Mutating an antibody Fv against a PucR family regulator

An aspartate in a loop between helices stood out in this site, its negative charge flanked in sequence by a lysine and an arginine. It belonged to the target, a PucR family transcriptional regulator from an Acidimicrobiia bacterium, possibly a single domain of that protein. All structures and binding effects here were computed, and none should be taken as an experimental finding.

Target sequence: MLGGIIEYDERKDGRLLETLRVYFEANCSQQDAADQLFVHHKTVRYRLTRIEELSGLDLSKHEDRINLDLALKVQSVMDVLAAGV

Starting Fv: VH: EVQLVESGGGLVQPGGSLRLSCAASGYTFSTYYMNWVRQAPGKGLEWVGRIEIDVGFAQYSGKFKGRFTISADTSKNTAYLQMNSLRAEDTAVYYCARARGEFSRSLAVWGQGTLVTVSS VL: DIQMTQSPSSLSASVGDRVTITCRSSQSLISRVNINYLEWYQQKPGKAPKLLIYKASRLESGVPSRFSGSGSGTDFTLTISSLQPEDFATYYCFQSLQLPQTFGQGTKVEIK

Folding the sequences together gives this model.
Amino acid sequence: MLGGIIEYDERKDGRLLETLRVYFEANCSQQDAADQLFVHHKTVRYRLTRIEELSGLDLSKHEDRINLDLALKVQSVMDVLAAGV
Amino acid sequence: EVQLVESGGGLVQPGGSLRLSCAASGYTFSTYYMNWVRQAPGKGLEWVGRIEIDVGFAQYSGKFKGRFTISADTSKNTAYLQMNSLRAEDTAVYYCARARGEFSRSLAVWGQGTLVTVSS
Amino acid sequence: DIQMTQSPSSLSASVGDRVTITCRSSQSLISRVNINYLEWYQQKPGKAPKLLIYKASRLESGVPSRFSGSGSGTDFTLTISSLQPEDFATYYCFQSLQLPQTFGQGTKVEIK
């Protein structure tokens, strides 16, 4: 689910995963996410389109938003465990 | 080959204005953020600001208080730094620097710089 | 604004020496996705800066493997494992986490 996003960010020095996290924290507001990310809201929209392409999910669907948000929370736990090793 | 070439530096009196150009080649101009970084003689590097070229959105270090404006012309593959109300402390070499990737804030490609001297 | 403080301001070393430069930020540079947005740049006299390290520890393409970056949060280190004559330069850390993006004051490395 997140694998394509993570690979993209590593290969391209991207910020898609951060963008998705901030988007969910901003209650799915593209404008509020853009303000927090210091970018134009159209840039957030473009990044979210790339996230949909890479994940195969549709952010207009509630179920897909829930699944991505859950995947982000799992990834955060995995990152904490890797840093402790 | 990716290249950035700054121009437009020179001698200007305090209170004056100057527009710097950053001509870009070897890549799709609008894909990457463009940054301006300056360095006063004998001093360290200072980030001035950046532009998201595709949407024309620029952001600045607050130090410049609306005196500097960053813009771009996609038809000329050129970014600009407009400097107004210049002061002696604005004397520096000005670099443009392109992002490493399309959403990156790392400064991977640099021009050779253009000198701005603000002196009476 | 995030302040970046480097140590030392300058150093002299011989070819073959191991050199370390430290950088300390006034706030954590860890993003919401656990990435440290800290970079190292090299600048030789009369030249533009060159990116060496990004994301605290990732080596930019074409940079010799004797350069390495380490650290997390607020404390970061650039290491040159065996100093070469071409490594005479000033080194800057840089945070790219938030705006304004900010440089350290620089560390000048002189060859004895």

Binder residues carry H: or L: for the heavy or light chain, and target residues have no prefix. Numbering is sequential along each chain. At the start, CDR-H3 lay against that aspartate, Asp13, and its neighbours, CDR-H2 covered the region from Val39 to Thr43, and CDR-L1 reached the helix bearing Glu18 and Glu25.

Round 1 tested H:F103Q in CDR-H3, and the predicted binding verdict was an improvement. The phenylalanine had rested against Tyr8, Leu16, Tyr46 and Arg47. Glutamine kept Arg47, moved against Gly14 and Arg15, and hydrogen-bonded to the Arg15 backbone. H:Arg100 gained a salt bridge to Asp13, although H:Ser106 and L:Tyr54 lost their hold on that residue. An amide can satisfy backbone groups that a phenyl ring cannot, which probably suited this spot. The mutation was kept.

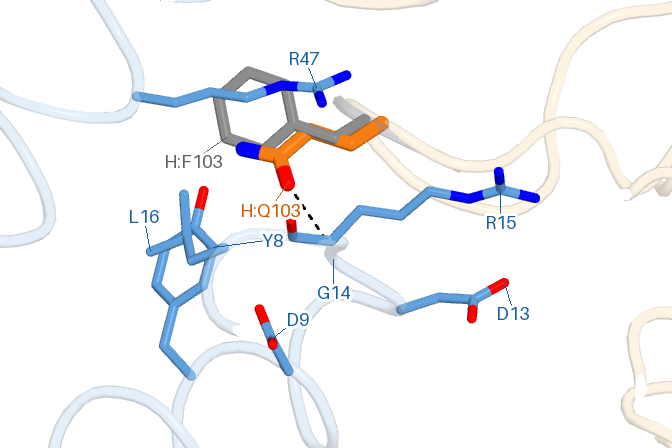
H:F103Q with target Tyr8, Gly14, Arg15, Leu16 and Arg47, showing the old side chain in gray, the new in orange and the target's residues in blue. Here and below, any dashes link polar atoms that lie close in one sampled model; the discussion ignores those that don't recur across predictions.

Round 2 combined H:S106T in CDR-H3 with L:L99P in CDR-L3, and the model output was improved binding. Threonine only grazed Asp13, as serine had, and proline took over leucine's contact with Phe38. H:Gln103 reached Leu16, while H:Gln59 and H:Arg105 replaced H:Arg50 in bonding to the Phe38 backbone. Both new residues restrict loop motion, which may have helped, but neither was tested alone. Both were carried forward.

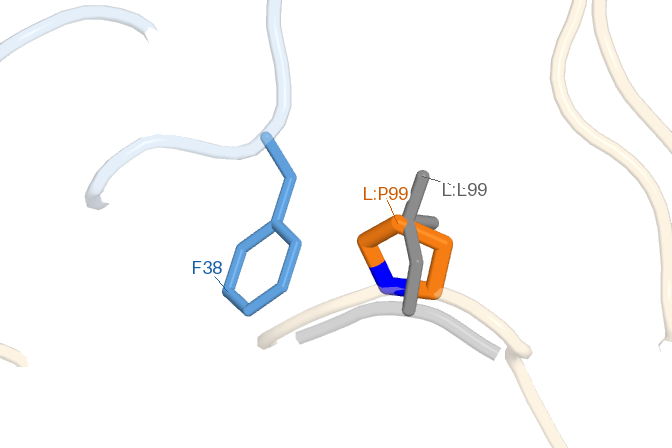
L:L99P beside target Phe38.

In round 3, H:T31S in CDR-H1 was predicted to preserve the affinity of the running best. Neither residue made lasting contact with the target, so the missing methyl group apparently mattered little, even though H:Glu102 lost a hydrogen bond to Tyr8. Threonine stayed.

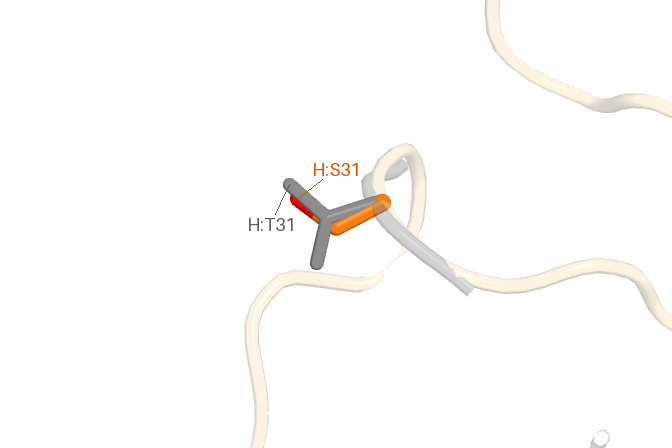
H:T31S, with no target residue close enough to draw.

For round 4, H:Y33R in CDR-H1, the predicted outcome was a loss of affinity. Tyrosine had hydrogen-bonded to Arg47, whereas arginine brought a positive charge close to it, making repulsion the likely cause. H:Glu102 and H:Gln103 also lost their bonds to Tyr8. The mutation was dropped.

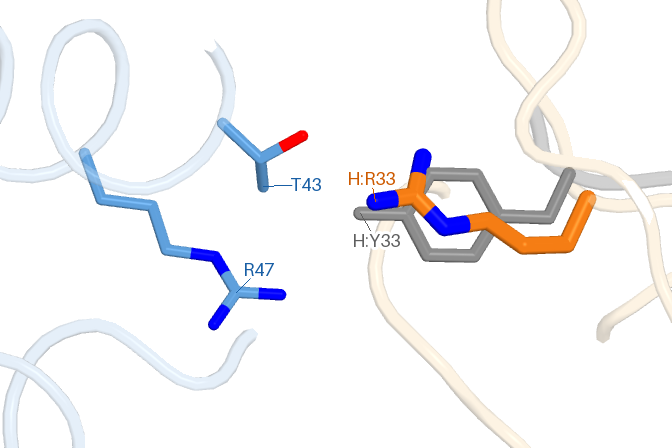
H:Y33R with target Thr43 and Arg47.

Round 5 set H:Y33H against the running best, and the two were expected to bind about equally. Histidine made no stable target contact, and H:Gln103 bonded to Arg47 in place of Tyr8 and the Arg15 backbone. The tyrosine's hydrogen bond therefore seemed dispensable, pointing again to charge as arginine's problem. Tyrosine was retained.

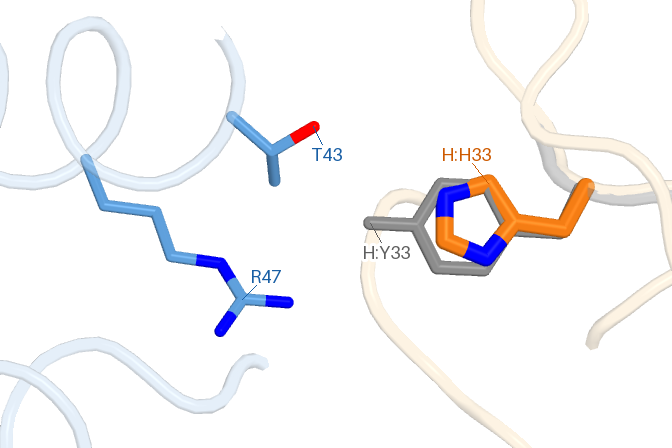
H:Y33H with target Thr43 and Arg47.

In round 6, the computed effect of the reversion H:Q103F on target engagement was a loss. The ring lay against Leu16, Tyr46 and Arg47 but could not reproduce the hydrogen bonds that glutamine now made to Tyr8 and the Arg15 backbone. This agreed with round 1, and glutamine stayed.

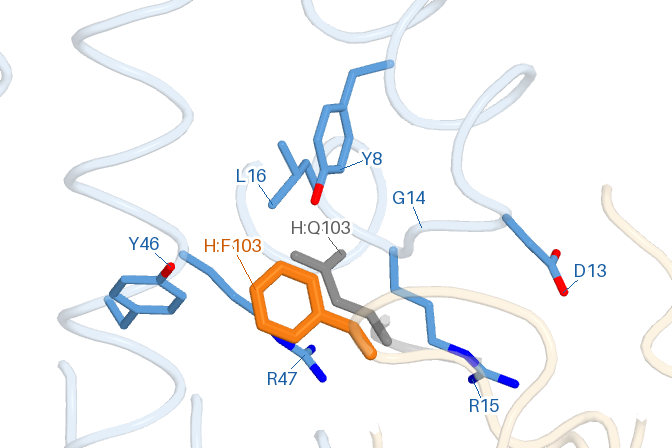
H:Q103F with target Tyr8, Arg15, Leu16, Tyr46 and Arg47.

Round 7 tried H:G101W in CDR-H3, and predicted binding worsened greatly. Glycine had just brushed Lys12 and Asp13, and tryptophan pressed against both. H:Tyr33 lost its bond to Arg47, and H:Gln103 left Tyr8 and Gly14 and bonded to Arg47. The bulky ring probably displaced the loop, so glycine was kept.

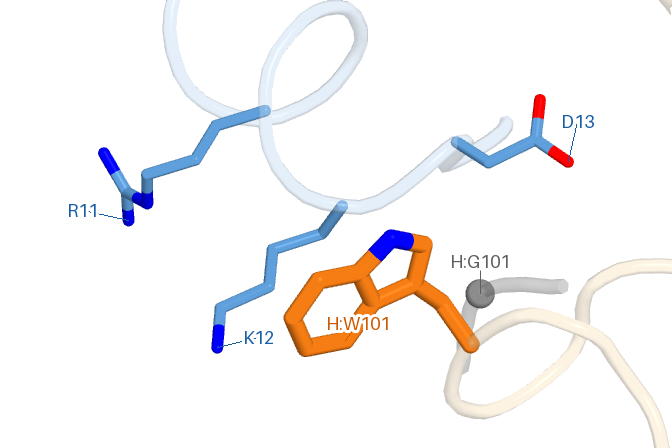
H:G101W with target Arg11, Lys12 and Asp13.

The model output for round 8, H:E102M in CDR-H3, was impaired binding. Glutamate had made a hydrogen bond to Tyr8, plus a salt bridge and a backbone hydrogen bond with Lys12. Methionine merely skimmed Lys12, and H:Gln103 slipped off Leu16. Losing those polar links plausibly contributed, and the mutation was discarded.

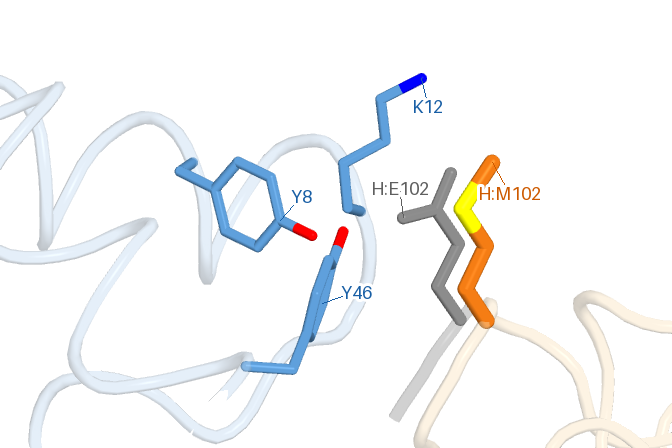
H:E102M with target Tyr8, Lys12 and Tyr46.

In round 9, H:G101Y was predicted to reduce affinity relative to the running best. Like tryptophan, tyrosine leaned on Lys12 and Asp13, and H:Tyr33 again let go of Arg47. H:Glu102 and H:Gln103 both lost Tyr8. New contacts, including H:Gln103 with Tyr46, did not compensate. The position appeared to need glycine's small size or backbone freedom, and it stayed unchanged.

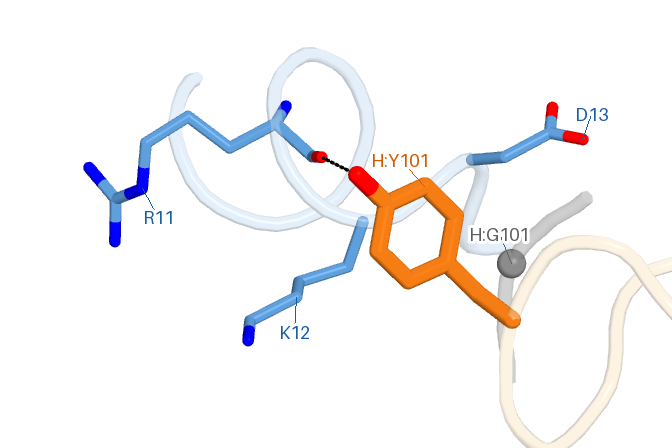
H:G101Y with target Arg11, Lys12 and Asp13.

For round 10, L:S31I in CDR-L1, the predicted outcome was lower affinity. Serine had lightly touched Glu18, and isoleucine made no persistent contact. So small a change in contacts did not explain the result. Serine remained.

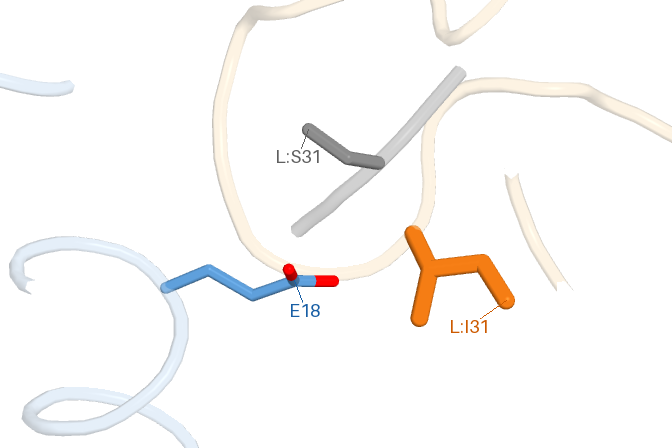
L:S31I beside target Glu18.

Round 11 compared H:R105N in CDR-H3 with the running best, and the variant was modelled to bind tighter. Arginine had bonded to the backbone of Leu37 and Phe38, but its positive charge sat close to Arg15. Asparagine gave up those bonds and only grazed Arg15, while H:Arg50 took back the Phe38 backbone from H:Gln59. Relief of repulsion probably outweighed the lost bonds. The mutation joined the running best.

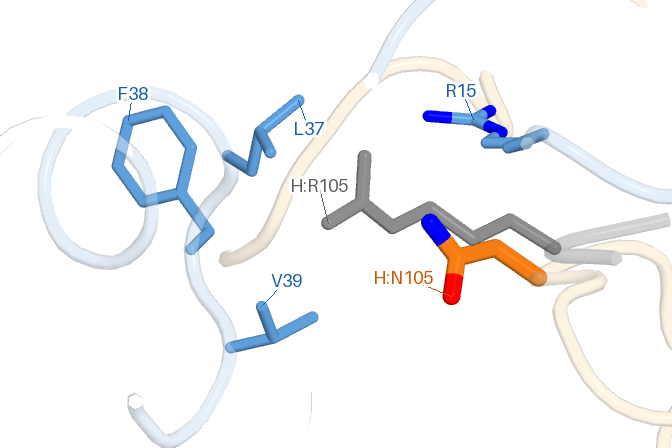
H:R105N with target Arg15, Leu37 and Phe38.

In round 12, the computed effect of H:A99P with H:E102L, both in CDR-H3, was essentially no change. Neither alanine nor proline engaged the target. Leucine traded glutamate's hydrogen bond to Tyr8 for faint contact with Tyr8 and Lys12, and H:Gln103 settled against Tyr8. Glutamate was thus not indispensable, despite round 8. Leucine's shape, the proline or the changed background could have made the difference. Neither mutation was kept.

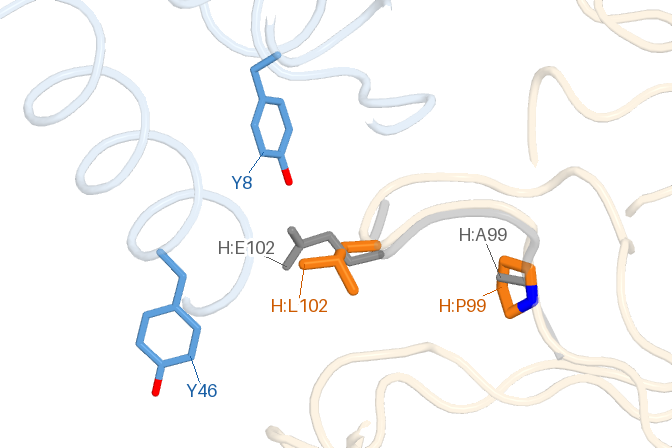
H:E102L and H:A99P with target Tyr8 and Tyr46.

Round 13 tested L:V33T in CDR-L1, and predicted binding held steady. Threonine is branched like valine and sat against the same Leu17 and Glu18, suggesting that shape mattered more than polarity. H:Glu102 gained a salt bridge to Lys12 without evident benefit. Valine stayed.

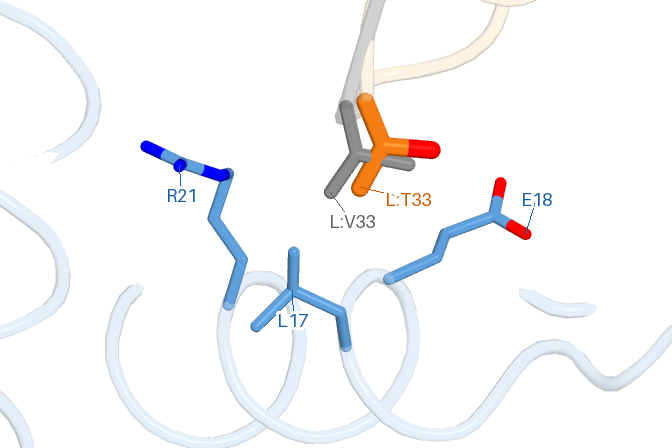
L:V33T with target Leu17, Glu18 and Arg21.

The model output for round 14, L:N34G in CDR-L1, was unaltered binding. Asparagine had touched Asp79 in the starting design but by now had no regular partner, and glycine found none either. The salt bridge from H:Glu102 to Lys12 appeared here too. The mutation was not adopted.

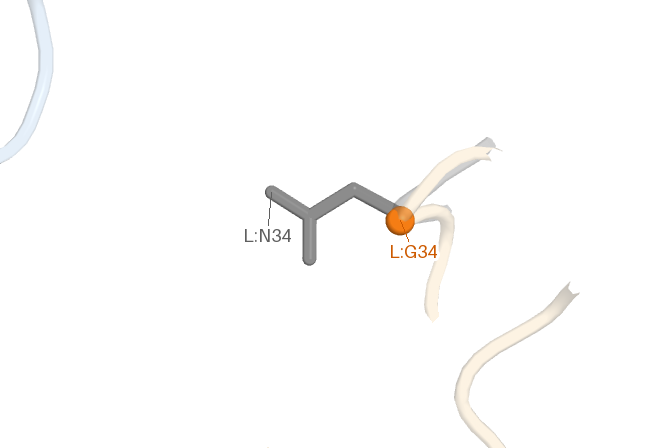
L:N34G, with no target residue near enough to show.

In round 15, H:S104D in CDR-H3 was predicted to weaken affinity compared with the running best. Serine had nestled against Asp13 and hydrogen-bonded to it. Aspartate stayed in contact but replaced that bond with a meeting of negative charges, the likely source of the penalty. Serine was retained.

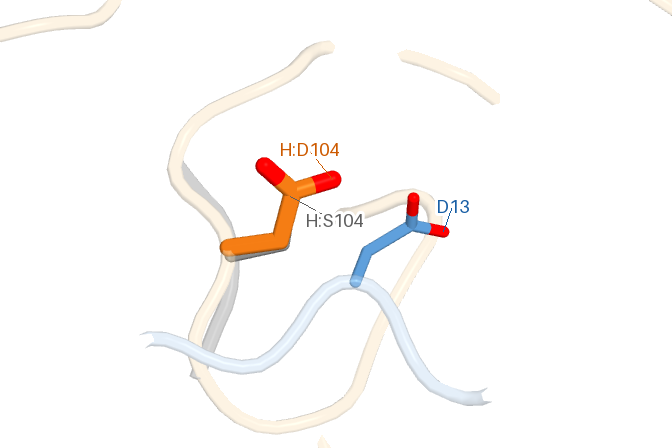
H:S104D beside target Asp13.

For round 16, L:V33T together with L:N34G, the predicted outcome was no change in affinity. Threonine again lay on Leu17 and Glu18, and glycine stayed clear of the target. Mutations that had been neutral separately were also neutral together, and the pair was set aside.

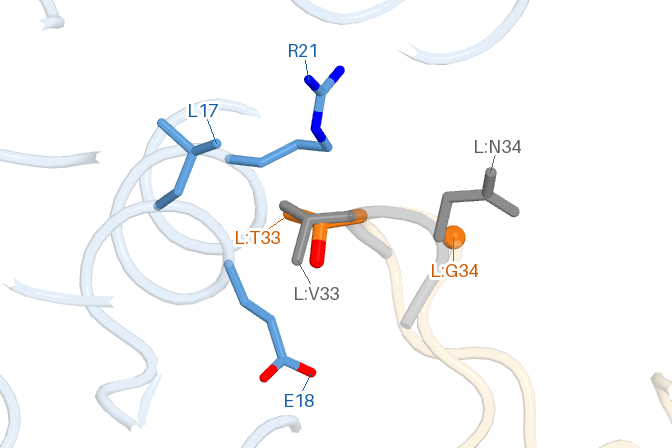
L:V33T and L:N34G with target Leu17, Glu18 and Arg21.

Round 17 put L:R32N in CDR-L1 against the running best, and the two were expected to bind about the same. Arginine had touched Val22, formed a salt bridge with Glu25 and hydrogen-bonded to Gln36. The shorter asparagine lost these, kept a backbone bond to Arg21 and bonded to the Glu18 backbone, while L:Ser31 and L:Tyr37 also engaged Glu18. The new contacts seemed to offset the old, and arginine stayed.

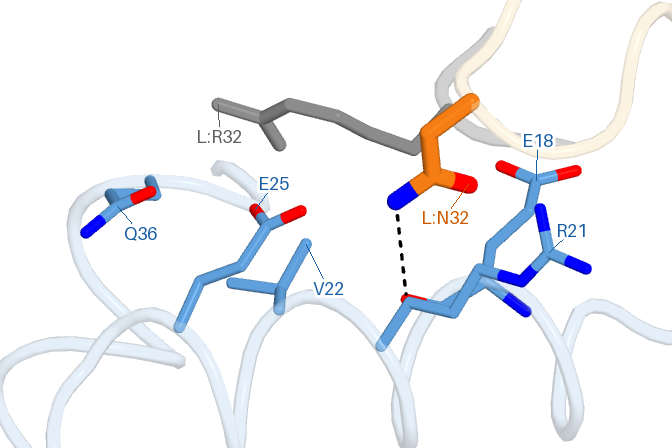
L:R32N with target Glu18, Arg21, Val22, Glu25 and Gln36.

In round 18, the computed effect of L:S96Y in CDR-L3 on engagement was a loss. Serine's backbone had hydrogen-bonded to Arg15, whereas tyrosine held no lasting contact. H:Arg100 lost its salt bridge to Asp13, and H:Gln103 left Tyr8 and Gly14. Because the broken bond came from the backbone, the larger side chain probably acted by shifting the loops. The mutation was dropped.

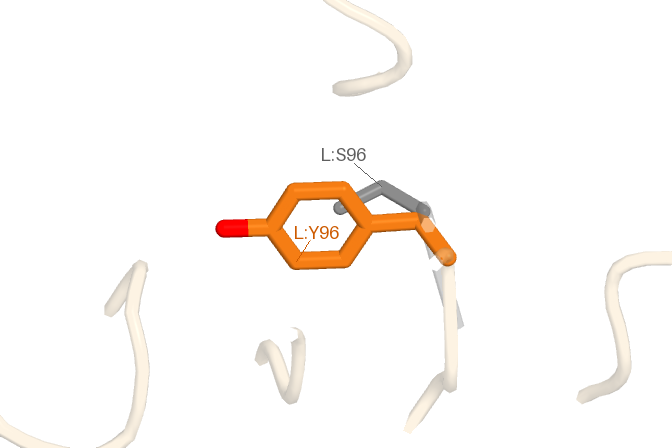
L:S96Y, with no target residue within drawing range.

The best design overall came from round 11 and carried H:F103Q, H:S106T, L:L99P and H:R105N. It was predicted to bind far better than the starting Fv, with a confidently modelled interface.

Final Fv: VH: EVQLVESGGGLVQPGGSLRLSCAASGYTFSTYYMNWVRQAPGKGLEWVGRIEIDVGFAQYSGKFKGRFTISADTSKNTAYLQMNSLRAEDTAVYYCARARGEQSNTLAVWGQGTLVTVSS VL: DIQMTQSPSSLSASVGDRVTITCRSSQSLISRVNINYLEWYQQKPGKAPKLLIYKASRLESGVPSRFSGSGSGTDFTLTISSLQPEDFATYYCFQSLQPPQTFGQGTKVEIK

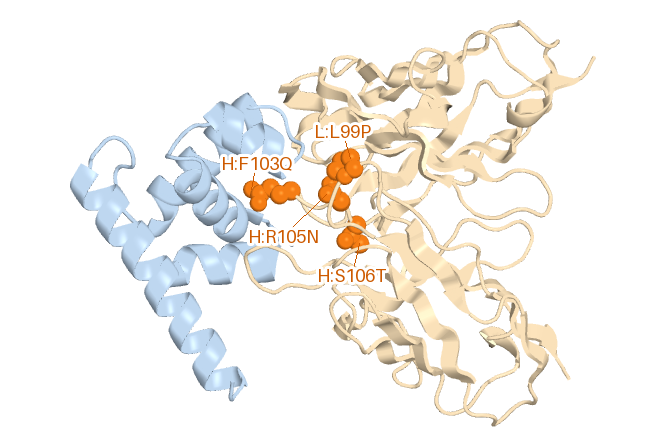
The final complex, with the target in pale blue, the binder in pale orange and side chains that differ from the start as orange spheres.

Taken together, the predictions favored polar, charge-matched partners for the target's loop from Asp13 to Arg15. Asp13 took salt bridges from H:Arg100 and L:Lys55 and a hydrogen bond from the small, neutral H:Ser104. H:Gln103 supplied an amide for Tyr8 and the Arg15 backbone, while Arg15 itself was best met by the neutral H:Asn105 and the backbone of a small L:Ser96. Around this centre, H:Glu52, H:Val55 and H:Phe57 held the region from Val39 to Thr43, though they were never varied, and L:Gln98 and L:Pro99 covered Phe38. Positions H:31, L:32, L:33 and L:34 tolerated the substitutions tried.

The predictions argued against positive charge beside Arg15 or Arg47, negative charge beside Asp13, and aromatic rings at H:101, H:103 or L:96. Methionine at H:102 and isoleucine at L:31 were also disfavored.